Client: Which surface of the target does this minibinder cover?

Consultant: It covers an exposed strand edge, the hydrophobic helix face beside it and a polar rim on the target, a MaoC family dehydratase. A binder strand pairs with the edge, a binder helix lies across the hydrophobic face, and a loop reaches the rim.

Client: Here is the target: MKESFNFLRRQAEDTYIECYGVDFEDFEVGQVFEHRPGRTFEEGDCHKHALQSLDLTPHLVDRNYARAVRGEKMQVAETYLLSMMAMTTKTFGKVVANLSLTDVVLQPVYAEDTILLESEILGKRESASRPDQGILHVRTRAHNQHGDEVCRFERKFLVYRKGHGPYRAAGY

Here is the starting binder, our first baseline: ELRFSLAPVNADDGDILEAIVQAPDDKNQPSLASGLKYFLKQQFPDYDVEVRPLPGGKIKIELRKKR

Structure prediction before any mutation:
């Protein structure tokens, strides 16, 4: 297994640039990445999502309704919870396109909950039709502040191979 | 609890992805469909997203690659 991943690379004599995601070649099946930071959901976030998505189910937007009817805090909308994928971007930053989103399982998550994500590499193969890219198969799990698993899903997505993609030309 | 899988209809090409989602008992079908469409348009920007109700509280999702 790879002992470490570079956070920075030298751009010029006194200049460093942050590495933008892990290259396809550096992933190995069985690696587990613990993503940081965690993410806390607040009621304000839930309201903003509800307005943008038009998901106005009362227990997602009304704390009095949620308490009276459900005995709980406001629930984070499932579709807003799925935005947690962005928490993996520092690792999976060279994504070209999503190919699938499978085995999605979401448990209730509530306002004021904090989640931590981790991802496991399940599979890796070269793309026959896209020789500058490879395909990763990744499982992501989220746990709340009590250690309960509240989400899991799998993705297959295309990732640029080392030296390919728009990054060098764009100054990355 | 919400469960679904969005995968290619044909394993050899990604032109069409499909899923069927069961709406939870306490969530109405149109609201969940709206949220799913919002989310999927962001995660699959190269696809047109269609989300339509089915009998029994289910939702059909279909993504078609843009031409």

Consultant: Every structure and outcome here is a computed prediction, not a measurement. Each mutant is made from the baseline, meaning the best design so far, and replaces it only by ranking higher.

Client: Is the binder mutant with p.Ser5Met and p.Lys65Leu better, worse or the same as the baseline?

Consultant: Far worse, by prediction. Binder Ser5 rests against target Thr102 and hydrogen-bonds to the backbone of target Asp103, while binder Lys65 lies near target Arg130. Methionine has no hydroxyl to make that hydrogen bond. Removing the like-charge pairing might seem helpful, but the mutant has no reliable placement, leaving the cause open.

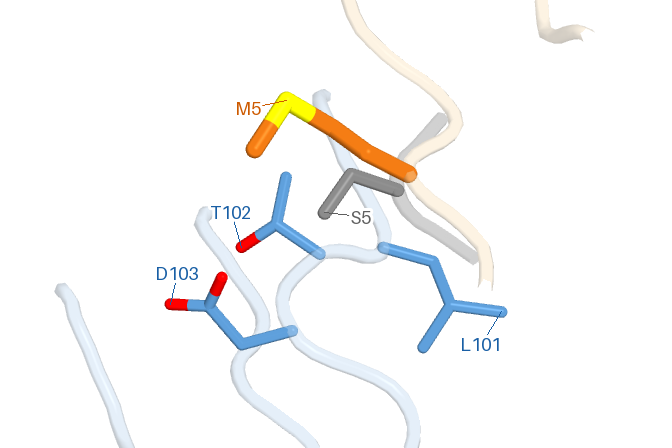
Edit p.Ser5Met, with the old side chain gray, the new one orange and target Leu101, Thr102 and Asp103 blue. Here and below, any dashes link polar atoms that lie close in one sampled model; the text counts only contacts that most of the models share.

Client: How does p.Glu1Asn with p.Leu2His and p.Phe39Met compare with the baseline?

Consultant: Its predicted affinity falls far short. Binder Glu1 hydrogen-bonds to target Gln107, Leu2 pairs with target Leu106, and the helix residue Phe39 meets target Leu82, Met85 and Leu101. No convincing complex emerges, perhaps because two hydrophobic contacts change together: histidine is more polar than leucine, and methionine replaces a rigid ring with a flexible chain.

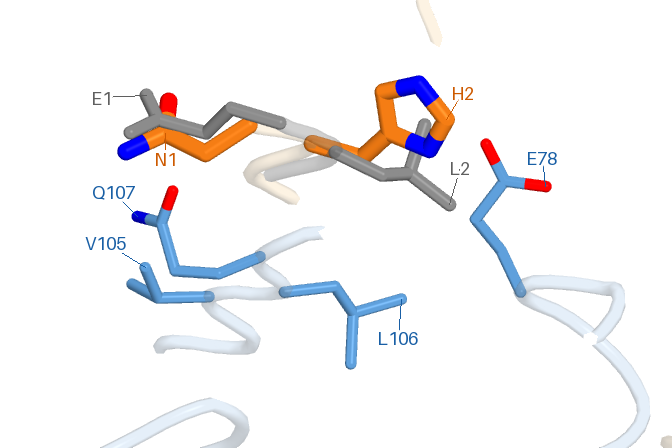
Edits p.Leu2His and p.Glu1Asn beside target Glu78, Val105, Leu106 and Gln107.

Client: Does the mutant with p.Glu1Gly, p.Ser5Thr and p.Gln43Phe lose affinity?

Consultant: Yes, a loss is predicted. Binder Gly1 gives up the hydrogen bond to target Gln107 and the contact with target Val105, while Thr5, which also carries a hydroxyl, keeps serine's contacts. On the binder helix, Phe43 extends the packing from target Met85 to Asn98, Leu101 and Arg155, yet that wider contact does not rescue the combination.

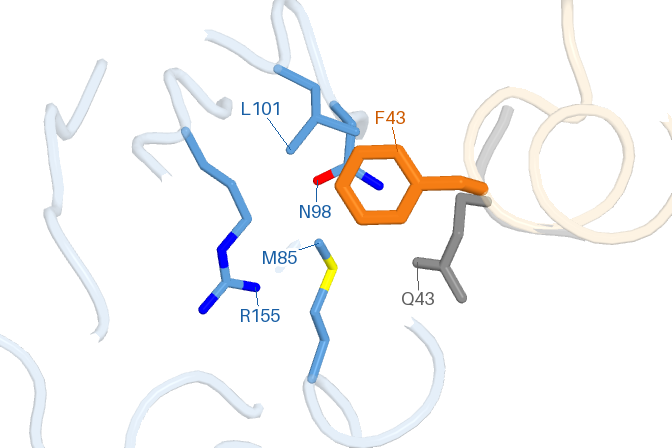
Edit p.Gln43Phe with target Met85, Asn98, Leu101 and Arg155.

Client: Is p.Leu6Thr with p.Asp26Ser an improvement?

Consultant: No, a predicted regression. Binder Thr6 keeps the strand pairing with target Leu101 and adds a hydrogen bond to its backbone. Binder Ser26, in a loop, loses the salt bridge to target Arg70, and neighboring Lys27 loses its bridge to target Glu78. Either edit could be responsible.

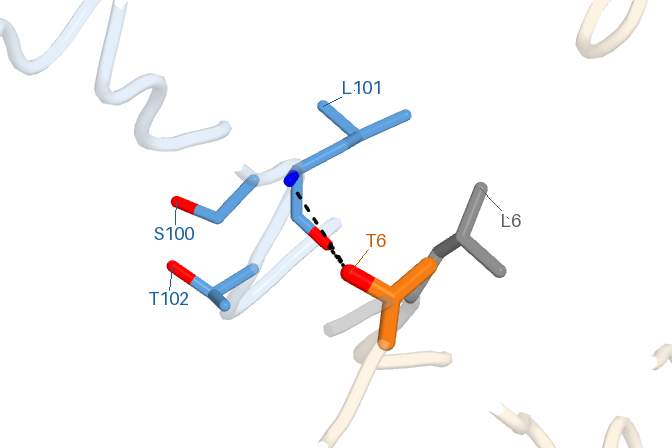
Edit p.Leu6Thr alongside target Ser100, Leu101 and Thr102.

Client: Is binding better, worse or the same with p.Ser5Leu, p.Ser34Tyr and p.Tyr38Asp?

Consultant: Much worse, as modelled. In the baseline helix, Ser34 hydrogen-bonds to the backbone of target Ser53, and Tyr38 lies against target Gln52 and Ser53. Enlarging one and making the other short and charged may spoil that fit, and binder Leu5 has no hydroxyl to offer target Asp103. The mutant's position is too uncertain to tell which matters.

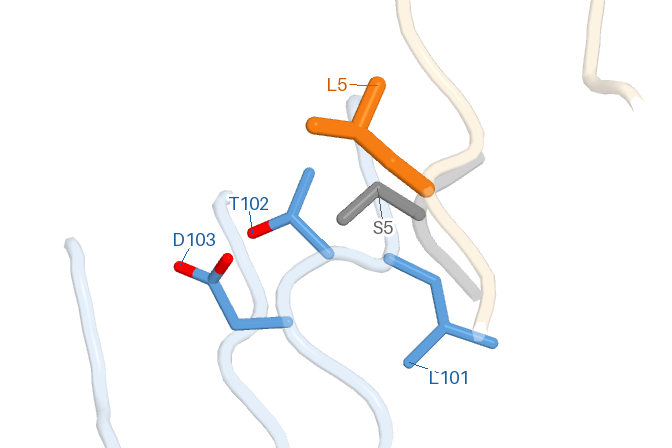
Edit p.Ser5Leu near target Leu101, Thr102 and Asp103.

Client: Where do p.Leu6Pro, p.Asp26Leu and p.Gly35Asp leave affinity relative to the baseline?

Consultant: Far below it, by prediction, with no dependable bound arrangement. Proline lacks the amide hydrogen used in strand pairing, and leucine cannot bridge to target Arg70. Binder Gly35 grazes target Ser53 and Thr79, where aspartate might crowd the helix or bury a charge.

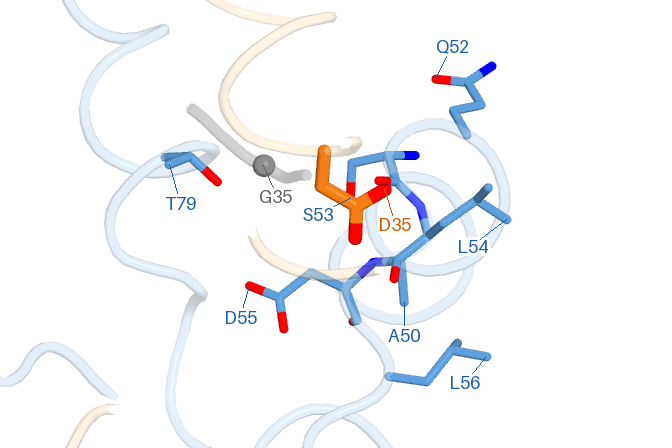
Edit p.Gly35Asp, laid onto the earlier design's pose, among target Ser53, Asp55 and Thr79.

Client: Does p.Leu6Val with p.Phe44Tyr cost affinity?

Consultant: Yes, computed affinity drops. Binder Val6 still pairs with target Leu101, and Tyr44, in the loop after the binder helix, leans on target Asn98 as phenylalanine does. The contacts do not explain the decline.

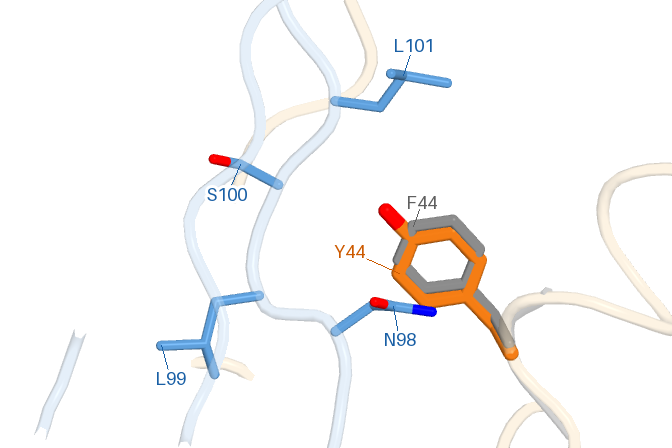
Edit p.Phe44Tyr beside target Asn98 through Leu101.

Client: Do p.Leu17Arg, p.Phe44Leu and p.Lys65Glu improve binding?

Consultant: No, a large regression is predicted. Binder Arg17 loses leucine's faint touch on target Leu99, Leu44 still meets target Asn98, and Glu65 forms no lasting bridge to target Arg130. Farther away, some contacts with target Gln52, Ser53 and Glu78 are lost, suggesting that the binder shifts.

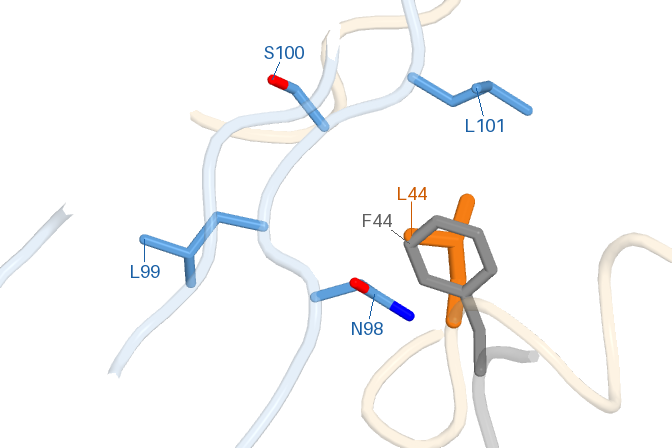
Edit p.Phe44Leu beside target Asn98 through Leu101.

Client: Is the mutant with p.Phe4Leu, p.Gly35Lys and p.Phe39Tyr better, worse or the same?

Consultant: Far worse in the prediction. Both binder phenylalanines normally meet target Leu82 and Leu101. Shrinking one, adding a hydroxyl to the other and placing lysine nearby could each disturb this hydrophobic center, and the mutant cannot be placed reliably.

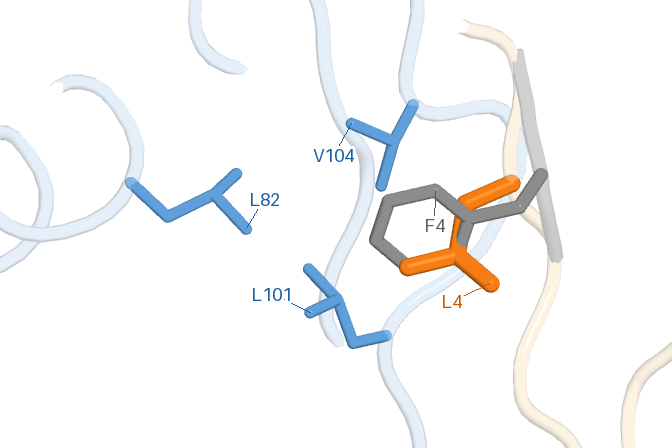
Edit p.Phe4Leu with target Leu82, Leu101 and Val104.

Client: How do p.Phe4Tyr, p.Ser5Asn and p.Lys27Tyr compare with the baseline?

Consultant: Together they fall far short in expected affinity. Binder Tyr4 would bring a hydroxyl to the greasy patch of target Leu82, Leu101 and Val104, and binder Tyr27 cannot make lysine's salt bridges to target Asp55 and Glu78. With no trustworthy complex, both explanations remain inferences.

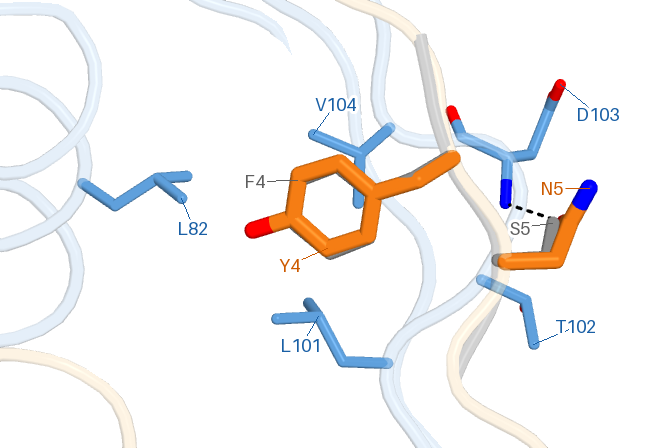
Edits p.Phe4Tyr and p.Ser5Asn with target Leu82 and Leu101 through Val104.

Client: Is affinity lost with p.Leu17Phe and p.Phe39Asn?

Consultant: Yes, modelled affinity declines. Binder Phe17 makes fuller contact with target Leu99. Binder Asn39 exchanges packing against target Leu82, Met85 and Leu101 for hydrogen bonds to target His49 and Thr79. Those bonds may not repay the loss of a buried ring.

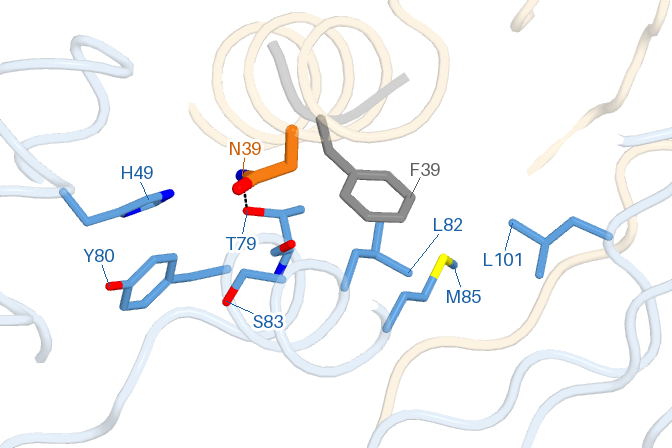
Edit p.Phe39Asn among target His49, Thr79, Leu82, Met85 and Leu101.

Client: Does p.Leu6Arg with p.Phe44Trp represent an improvement?

Consultant: No, a steep predicted regression, without a credible binding geometry. Binder Leu6 and Phe44 meet the same target strand, at Leu101 and Asn98 respectively. Added charge or bulk may fit poorly there.

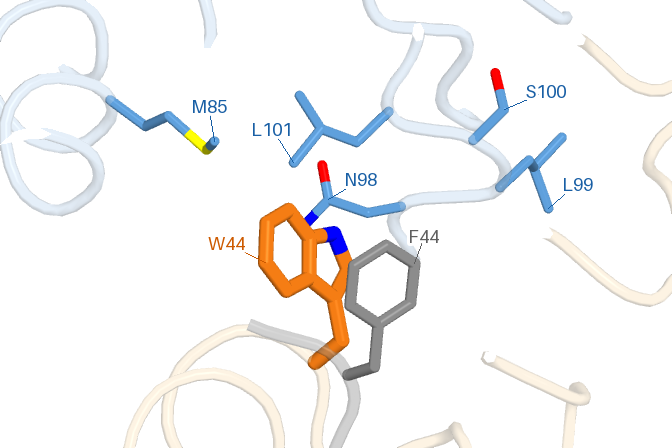
Edit p.Phe44Trp near target Met85, Asn98 and Leu101.

Client: Is the mutant with p.Leu2Asn, p.Tyr38Trp and p.Phe39Ala better, worse or the same?

Consultant: Far worse, as computed, so the starting binder remains the baseline. Asparagine puts a polar group where binder Leu2 lies against target Glu78 and Leu106. Tryptophan brings a larger ring where binder Tyr38 hydrogen-bonds to target Gln52, and alanine removes the ring covering target Leu82, Met85 and Leu101. Lost hydrophobic packing is a plausible cause, but the bound structure is too doubtful to confirm it.

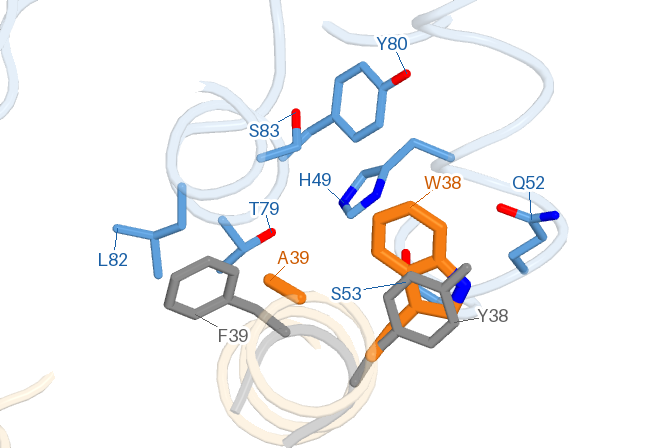
Edits p.Tyr38Trp and p.Phe39Ala among target His49, Gln52, Ser53, Thr79 and Leu82.

Client: How does p.Gly14Tyr with p.Asp26Gly compare with the baseline?

Consultant: It outperforms the baseline in predicted affinity, so both edits are carried forward. Binder Tyr14 lies against target Leu99, where the loop's glycine offers no stable contact, and binder Asp12 gains a salt bridge to target Arg125. Binder Gly26 surrenders the bridge to target Arg70 and only brushes target Thr57 and His59. Covering the hydrophobic leucine plausibly helps, though neither edit is tested alone.

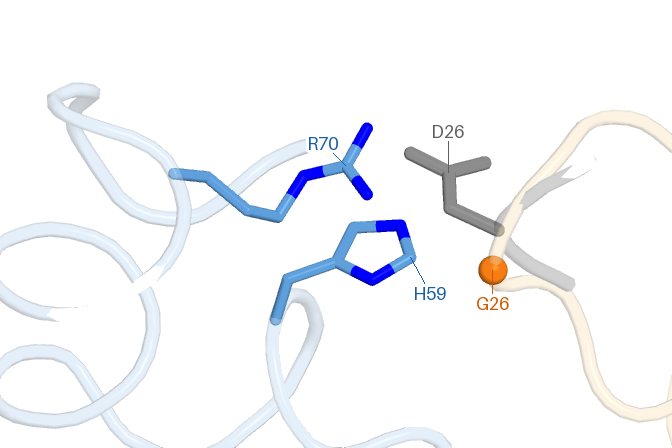
Edit p.Asp26Gly with target His59 and Arg70.

Client: Does the mutant with p.Lys27Arg, p.Ser31Gly and p.Asp46Gln lose affinity?

Consultant: No, it is predicted to gain affinity, and all three edits join the baseline. Binder Arg27 keeps the salt bridges to target Asp55 and Glu78, while adding a hydrogen bond to target Thr57 and packing against Glu78. In the binder helix, Gly31 only skims target Asp55, on which serine rests. Binder Gln46 hydrogen-bonds to the backbone of target Asn98, whereas aspartate hardly reaches target Ala97. Arginine's broad charged tip may suit the acidic rim, and glutamine supplies a hydrogen-bond donor that aspartate lacks, but their shares of the gain cannot be separated.

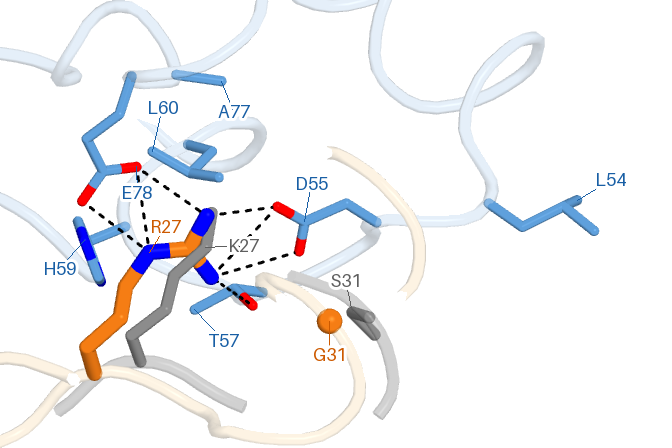
Edits p.Lys27Arg and p.Ser31Gly with target Asp55, Thr57, His59 and Glu78.

Client: Do p.Glu1Gly, p.Arg27Tyr and p.Lys58Leu improve binding?

Consultant: No, the prediction is a regression, and the baseline stands. Binder Tyr27 rests on target His59 and hydrogen-bonds to target Gln75 and Glu78, but both salt bridges disappear. Binder Gly1 loses its hold on target Val105 and Gln107, while binder position 58, on a strand, makes no lasting contact before or after. The missing charge at 27 or the missing side chain at 1 could account for the drop.

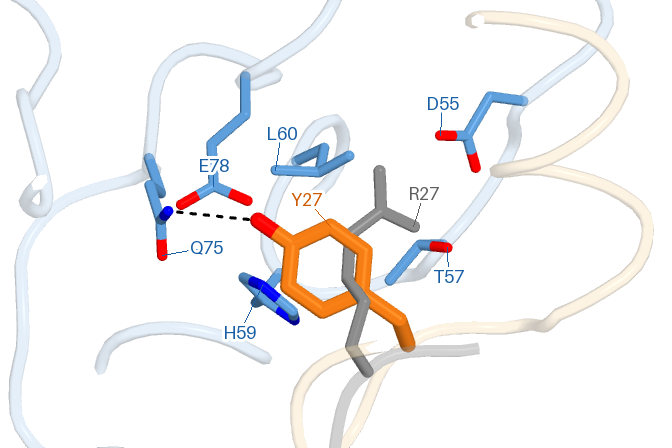
Edit p.Arg27Tyr among target Asp55, Thr57, His59, Gln75 and Glu78.

Client: Which design ranks best overall?

Consultant: The one carrying p.Gly14Tyr, p.Asp26Gly, p.Lys27Arg, p.Ser31Gly and p.Asp46Gln. Its predicted binding is far better than that of the starting binder, and its interface is modelled with confidence.

Its sequence is: ELRFSLAPVNADDYDILEAIVQAPDGRNQPGLASGLKYFLKQQFPQYDVEVRPLPGGKIKIELRKKR

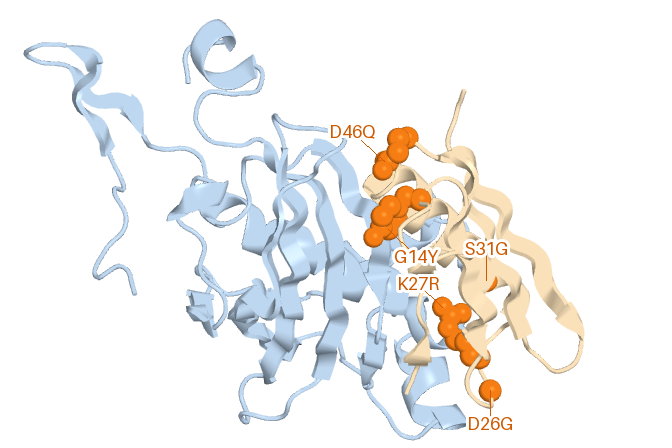
The whole final complex, with the target pale blue, the binder pale orange and the side chains that differ from the start as orange spheres.

Client: What does this target want from a binder?

Consultant: The predictions favor a strand that pairs through binder positions 2, 4 and 6 with target Leu106, Val104 and Leu101, with leucines at 2 and 6 and a small hydroxyl side chain at 5. Beside it, they favor phenylalanines at binder positions 4 and 39 over target Leu82 and Leu101, and another at 44 against target Asn98.

Around that center, they favor a positive side chain at binder position 27 for target Asp55 and Glu78, an aromatic ring at 14 over target Leu99, and hydrogen-bonding partners at 1, 38 and 46 for target Gln107, Gln52 and the Asn98 backbone. The salt bridge to target Arg70 appears dispensable.

They disfavor proline in the paired strand, smaller or more polar replacements for the central phenylalanines, charged side chains in place of binder Gly35, glycine at 1 and tyrosine at 27. Since every mutant combines edits, each of these preferences is an inference from combinations.